Mutating a nanobody against staphylococcal RecT

A surface that mixes charged side chains, nonpolar patches and exposed backbone poses an awkward chemical problem. A binder has to cover the greasy parts while replacing the hydrogen bonds that the polar parts would otherwise make with water. The site studied here, on the prophage-associated DNA repair protein RecT from Staphylococcus, spread that problem across helices, strands and loops. Every structure and outcome below came from a model's prediction, and none from an experiment.

Target sequence: MANANSFKEQVSKNEVQETNNEKPKGPRQQVSDLLERMAPEIQKALPSHMSAERMARIAMTAISSNPQLLECNPRSLIGALLQASQIGLEPNTALGQAYLIPYYNHKKKEFEAQLQLSYLGLIELATRTGQYKAIYAHEVYKEDEFYYEYGLHKNLVHKPVDDPNGEPVGYYAVYHLQNGGFDFAYWTKNKIELHAGNYSKAVQKGWNSPWKTDFNAMAKKTVLKDLLKYAPKSIEISQAVGSDSKVTEINKQGEIIDITEYGQEALEG

Starting nanobody: DVQLQASGGGSVQAGGSLRLSCVASQNLSDFKVVGWYRQVPGSQRERVALIYNGKEEYAGSVEGRFTISRDNAKNSIYLQMNNLKPEDSAVYYCRAQNDGAYWGQGTQVTVSS

Numbering ran sequentially along each chain and followed no antibody scheme. A script chose the mutations, all in the binder, and each trial was compared with the parent, meaning the best design up to that point.

In the starting model, the binder's CDR3 and adjoining Trp103 made backbone hydrogen bonds to a target strand at Ile135 and Lys133. Binder Arg95 formed a salt bridge with target Glu124 on a helix, while CDR2 rested against the target loop bearing Ala94 and Leu95.

Trial 1 combined Y52F and Y102R. Binder Tyr52, in CDR2, had lain against target Ala94 and Leu95, and Tyr102, in CDR3, against target Ala134 and Tyr136. My read on the prediction was probably no real difference in affinity, and the parent stayed. The nanobody docked differently, however, with Phe52 meeting target Glu145, Phe146, Tyr147 and Val157, and Arg102 finding no lasting partner. The tie therefore said little about how either residue suited the original site.

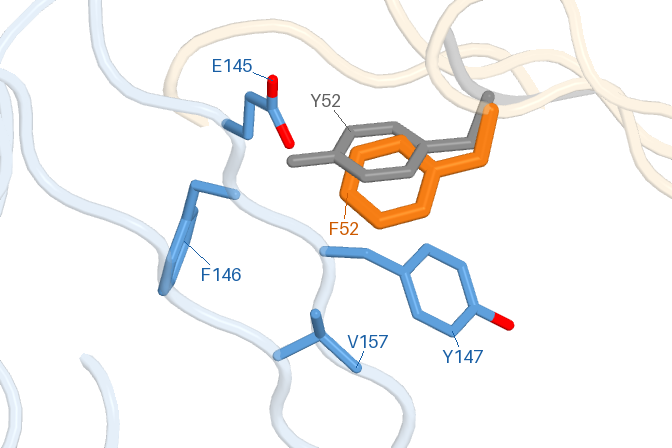
Y52F near target Glu145, Phe146, Tyr147 and Val157, with the old binder laid onto the new pose; in the close-ups, old side chains are gray, new ones orange and target residues blue. In every panel, a dashed line is a polar contact in that particular model; the text goes by what most predictions agree on, which may be fewer bonds.

Trial 2 made L50I and G100M. Binder Leu50, in CDR2, had touched target Leu95, while Gly100, in CDR3, only grazed target Ile135 and Tyr136. Predicted affinity seemed lower than the parent's. The variant could not be placed reliably, so its contacts offered no explanation. Methionine might have crowded the strand, or the branching of isoleucine might have fitted the loop poorly.

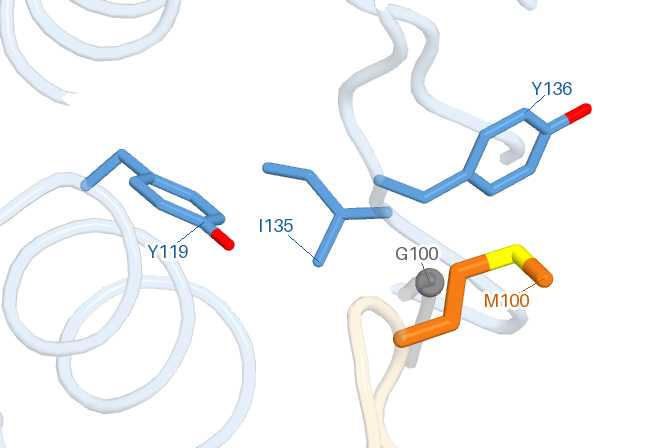
G100M with target Tyr119, Ile135 and Tyr136.

Trial 3 paired G100T with Y102I, changing the glycine beside target Ile135 and the ring that covered target Ala134 and Tyr136. Modelled binding trailed that of the parent, and the docking was uncertain. Threonine restricts the backbone far more than glycine does, and isoleucine lacks a broad, flat face, so either could have been responsible.

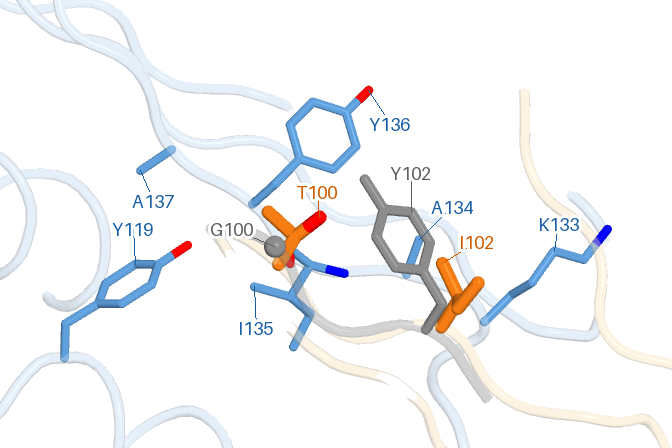
Y102I and G100T, laid onto the parent's pose, near target Ala134, Ile135 and Tyr136.

Trial 4 introduced D99F and G100Q in CDR3. The backbone of binder Asp99 had hydrogen-bonded to target Tyr119, and Gly100 had skimmed the strand. I read the prediction as a probable loss in affinity. No dependable arrangement emerged, though adjacent bulky side chains might have been more than this turn could accommodate.

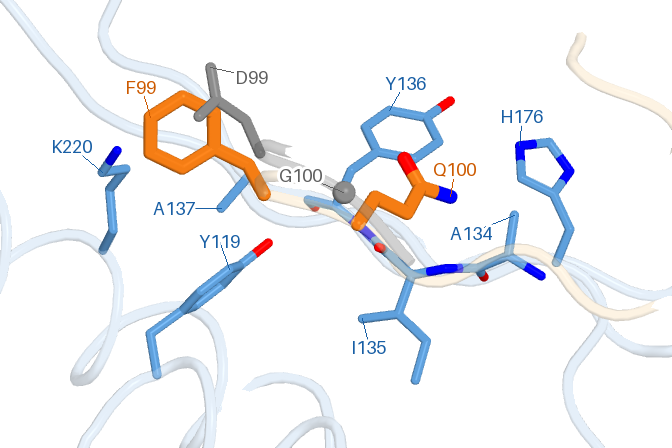
D99F and G100Q, laid onto the parent's pose, near target Tyr119, Ile135, Tyr136 and Ala137.

Trial 5 combined Y52T and D99N, replacing the ring on target Ala94 and Leu95 and the aspartate whose backbone bonded to target Tyr119. Computed affinity appeared higher than the parent's, and this variant became the new parent. Thr52 kept contact with Ala94. Asn99 bonded to the backbone of target Ala137 through both its main chain and its side chain, and also touched and hydrogen-bonded to target His138. Unlike a carboxylate, an amide can donate a hydrogen bond, which plausibly extended the pairing along the strand, although Thr52 might have shared the credit.

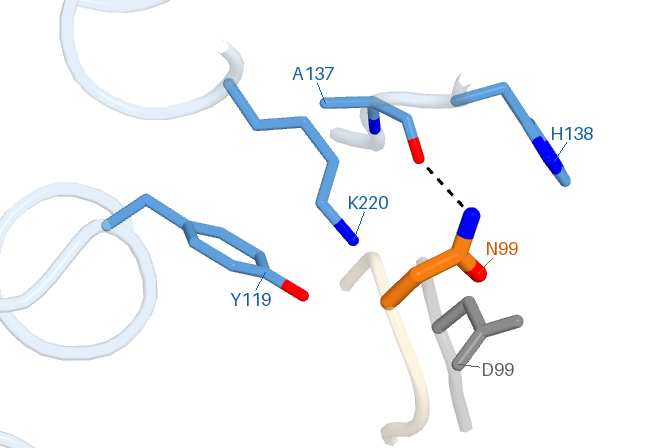
D99N with target Tyr119, Ala137 and His138.

Trial 6 made T52Q and N99D, where binder Thr52 had touched target Ala94 and Asn99 had engaged target Ala137 and His138. Predicted binding fell short of the parent's. Gln52 hydrogen-bonded to the backbone of target Ala94 and Leu95 and leaned on Leu95. Asp99 still touched His138, but returned to its backbone bond with Tyr119 and gave up Ala137. A decline despite the added bonds at the loop suggested that the asparagine's hold on the strand mattered more.

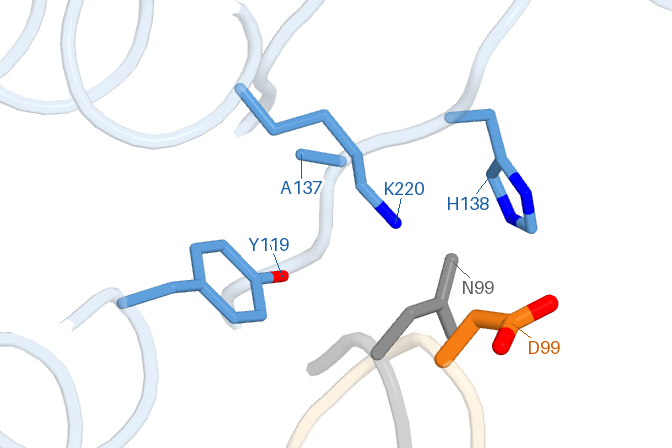
N99D with target Tyr119, Ala137 and His138.

Trial 7 paired K55R with N99T. Binder Lys55, in CDR2, had no persistent target partner, whereas Asn99 was bonded to target Ala137 and His138. My read on this prediction was probably weaker binding. The model settled on no trustworthy complex. Threonine is polar but shorter than asparagine, so it might have failed to reach the same backbone; an effect of Arg55 could not be excluded.

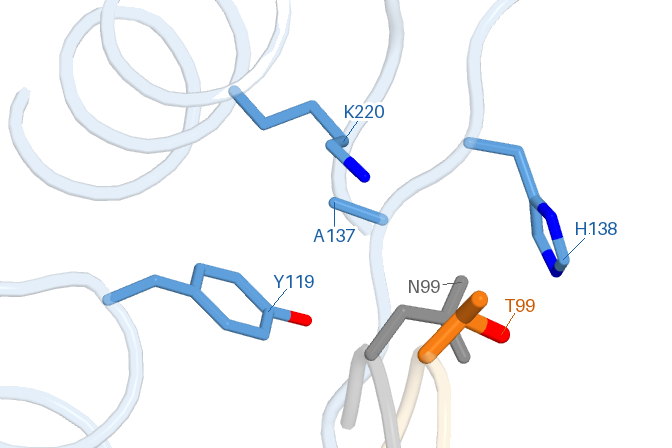
N99T with target Tyr119, Ala137 and His138.

Trial 8 introduced G100V and Y102M. Binder Gly100 had brushed target Ile123, Ile135 and Tyr136, and Tyr102 had covered target Ala134 and Tyr136. Predicted affinity seemed far lower than the parent's, with no reliable docking to inspect. Valine might have strained the turn, and flexible methionine might have been a poor substitute for a rigid ring.

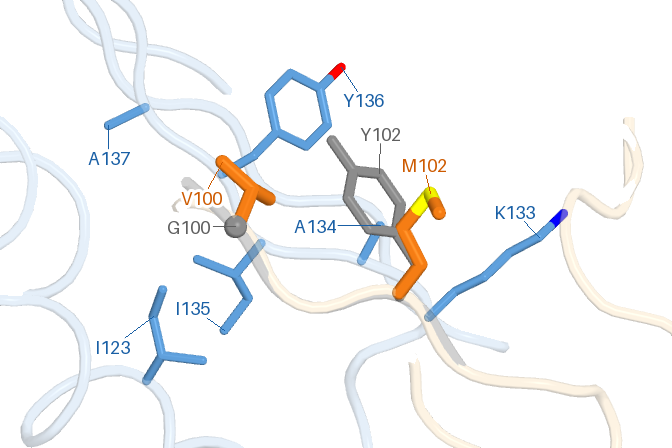
G100V and Y102M, laid onto the parent's pose, near target Ile123, Ala134, Ile135 and Tyr136.

Trial 9 made L50F and G100S, altering the leucine against target Leu95 and the glycine between the target's helix and strand. Modelled binding lagged far behind the parent's, and the binder's position was unresolved. Even serine might have been too much if the turn needed backbone angles favorable only to glycine, but the larger Phe50 was also a suspect.

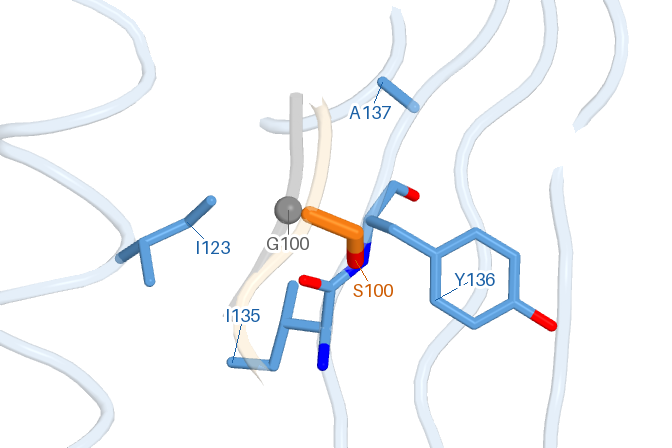
G100S, laid onto the parent's pose, near target Ile123, Ile135 and Tyr136.

Trial 10 combined R95L and Y102I in CDR3. Binder Arg95 had supplied the salt bridge to target Glu124, and Tyr102 the ring over target Ala134 and Tyr136. I read the prediction as a probable large loss in affinity. No credible complex formed in the model. Leucine could not compensate the glutamate's charge, a likely cost on top of any from removing the ring.

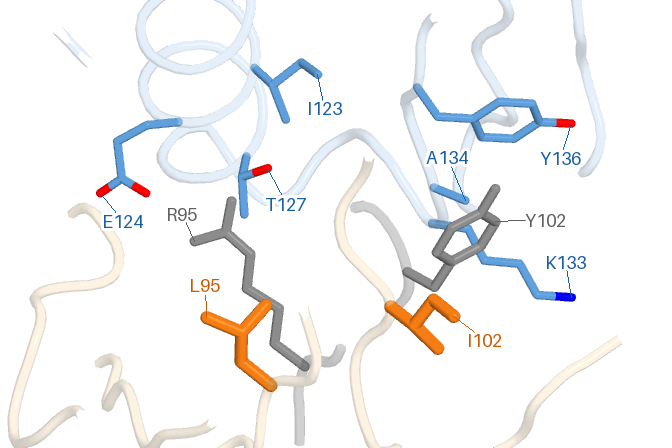
Y102I and R95L with target Glu124, Ala134 and Tyr136.

Trial 11 paired E57Q with A101I. Binder Glu57, in CDR2, had made no consistent contact, and Ala101, in CDR3, had bonded backbone to backbone with target Ile135. Computed affinity appeared far higher than the parent's, and both mutations were carried forward. Ile101 kept that bond and nestled against target Ile123 and Glu124, while Gln57 lightly touched target Arg54. Elsewhere, binder Glu46 met target His49 and binder Gln97 bonded to the backbone of target Leu95. Binder Tyr37 lost its hydrogen bond to target Glu124, and binder Arg45 no longer rested on target Gly130. Isoleucine suits strand geometry and probably filled space that alanine had left against the helix, though its effect was not isolated.

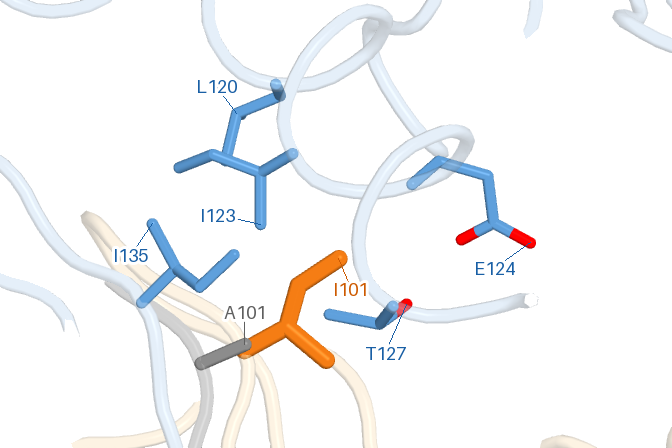
A101I with target Ile123, Glu124 and Ile135.

Trial 12 made V33N and Y102W. Binder Val33, in CDR1, had touched target Leu95, and Tyr102 still lay over target Ala134 and Tyr136. Predicted binding surpassed that of the parent, which this variant replaced. Asn33 kept the Leu95 contact and added a hydrogen bond to the backbone of target Ala94, while binder Thr52 now also touched Leu95. Trp102 had the same partners as the tyrosine. The gain could have come from the new bond, the broader ring or both.

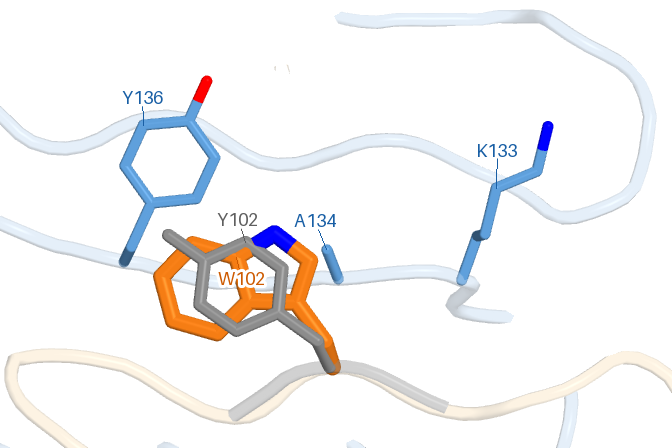
Y102W with target Lys133, Ala134 and Tyr136.

Trial 13 introduced N53W and W102Q. Binder Asn53, in CDR2, had only glanced off target Ala94, whereas Trp102 had covered target Ala134 and Tyr136. My read on the prediction was probably a steep loss in affinity, and the docking was too uncertain to interpret. Glutamine removed the aromatic cover, and Trp53 might have crowded the target loop.

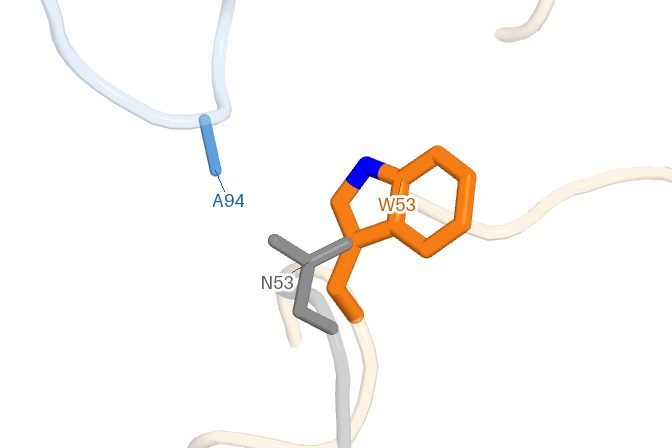
N53W, laid onto the parent's pose, beside target Ala94.

Trial 14 combined N33R and N99L. Binder Asn33 had bonded to the backbone of target Ala94 and touched Leu95, and Asn99 had bonded to the backbone of target Ala137. Predicted affinity seemed far below the parent's. No dependable structure was available, but leucine has roughly asparagine's size without its hydrogen-bonding groups, and arginine might have been too long for the loop.

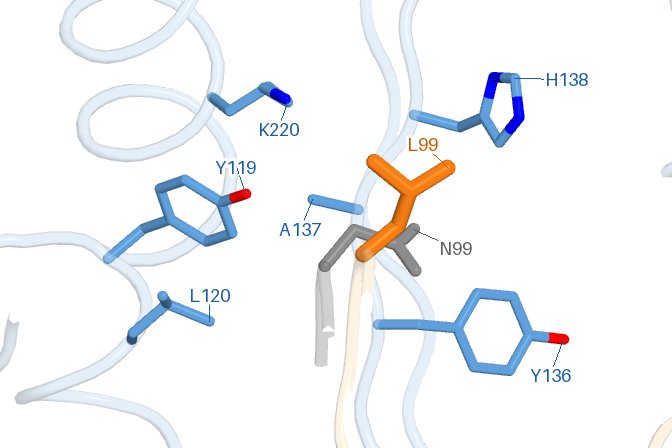
N99L with target Tyr119, Ala137 and His138.

Trial 15 paired Q57N with G100S. In the parent, binder Gln57 now hydrogen-bonded to target Arg54, and Gly100 lightly contacted target Leu120, Ile123, Ile135 and Tyr136. Modelled binding fell far behind the parent's, with no settled placement. The shorter amide might have missed Arg54, and serine might have disturbed the turn.

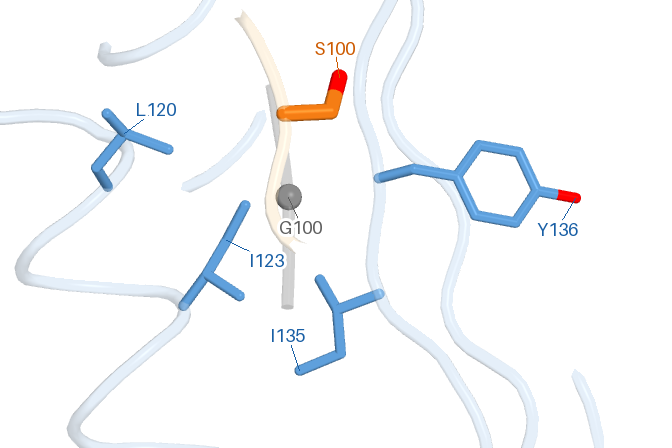
G100S with target Leu120, Ile123, Ile135 and Tyr136.

The best design overall came from trial 12 and carried V33N, Y52T, E57Q, D99N, A101I and Y102W. Its predicted binding was far better than that of the starting nanobody, and its interface was modelled with confidence.

Final nanobody: DVQLQASGGGSVQAGGSLRLSCVASQNLSDFKNVGWYRQVPGSQRERVALITNGKEQYAGSVEGRFTISRDNAKNSIYLQMNNLKPEDSAVYYCRAQNNGIWWGQGTQVTVSS

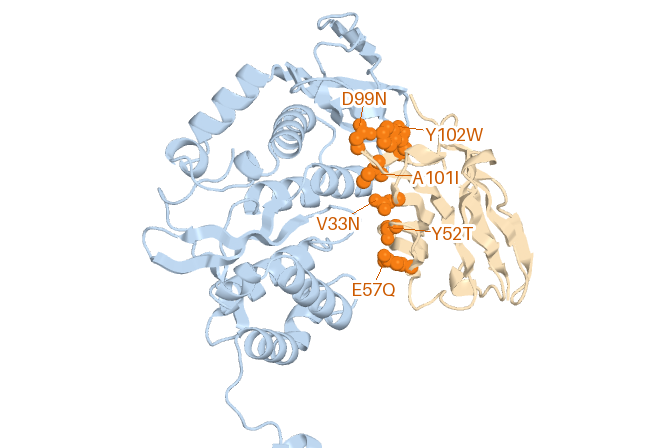
The final complex, with the target pale blue, the binder pale orange and the side chains that differ from the start as orange spheres.

The predictions favored a binder whose backbone paired with the target strand at Lys133, Ile135 and Ala137, through binder positions 103, 101 and 99. Along that stretch they favored asparagine at 99, glycine at 100, isoleucine at 101 against the target helix, and an aromatic ring at 102 over target Ala134 and Tyr136, followed by Trp103 against target Thr127. Around target Ala94 and Leu95, the preferred binder residues were compact: Asn33, Leu50 and Thr52, joined by a backbone-directed bond from Gln97. Binder Arg95 and Arg47 answered target Glu124 and Glu90, while binder Gln57 and Gln44 bonded to target Arg54 and Glu236.

The changes to avoid, on these predictions, were adding any of the tested side chains at binder position 100, replacing Asn99 or Arg95, and removing the ring at 102, which broke even only in a different pose. Because mutations always came in pairs, these remained inferences, best supported at positions 99, 100 and 102, where the pattern recurred.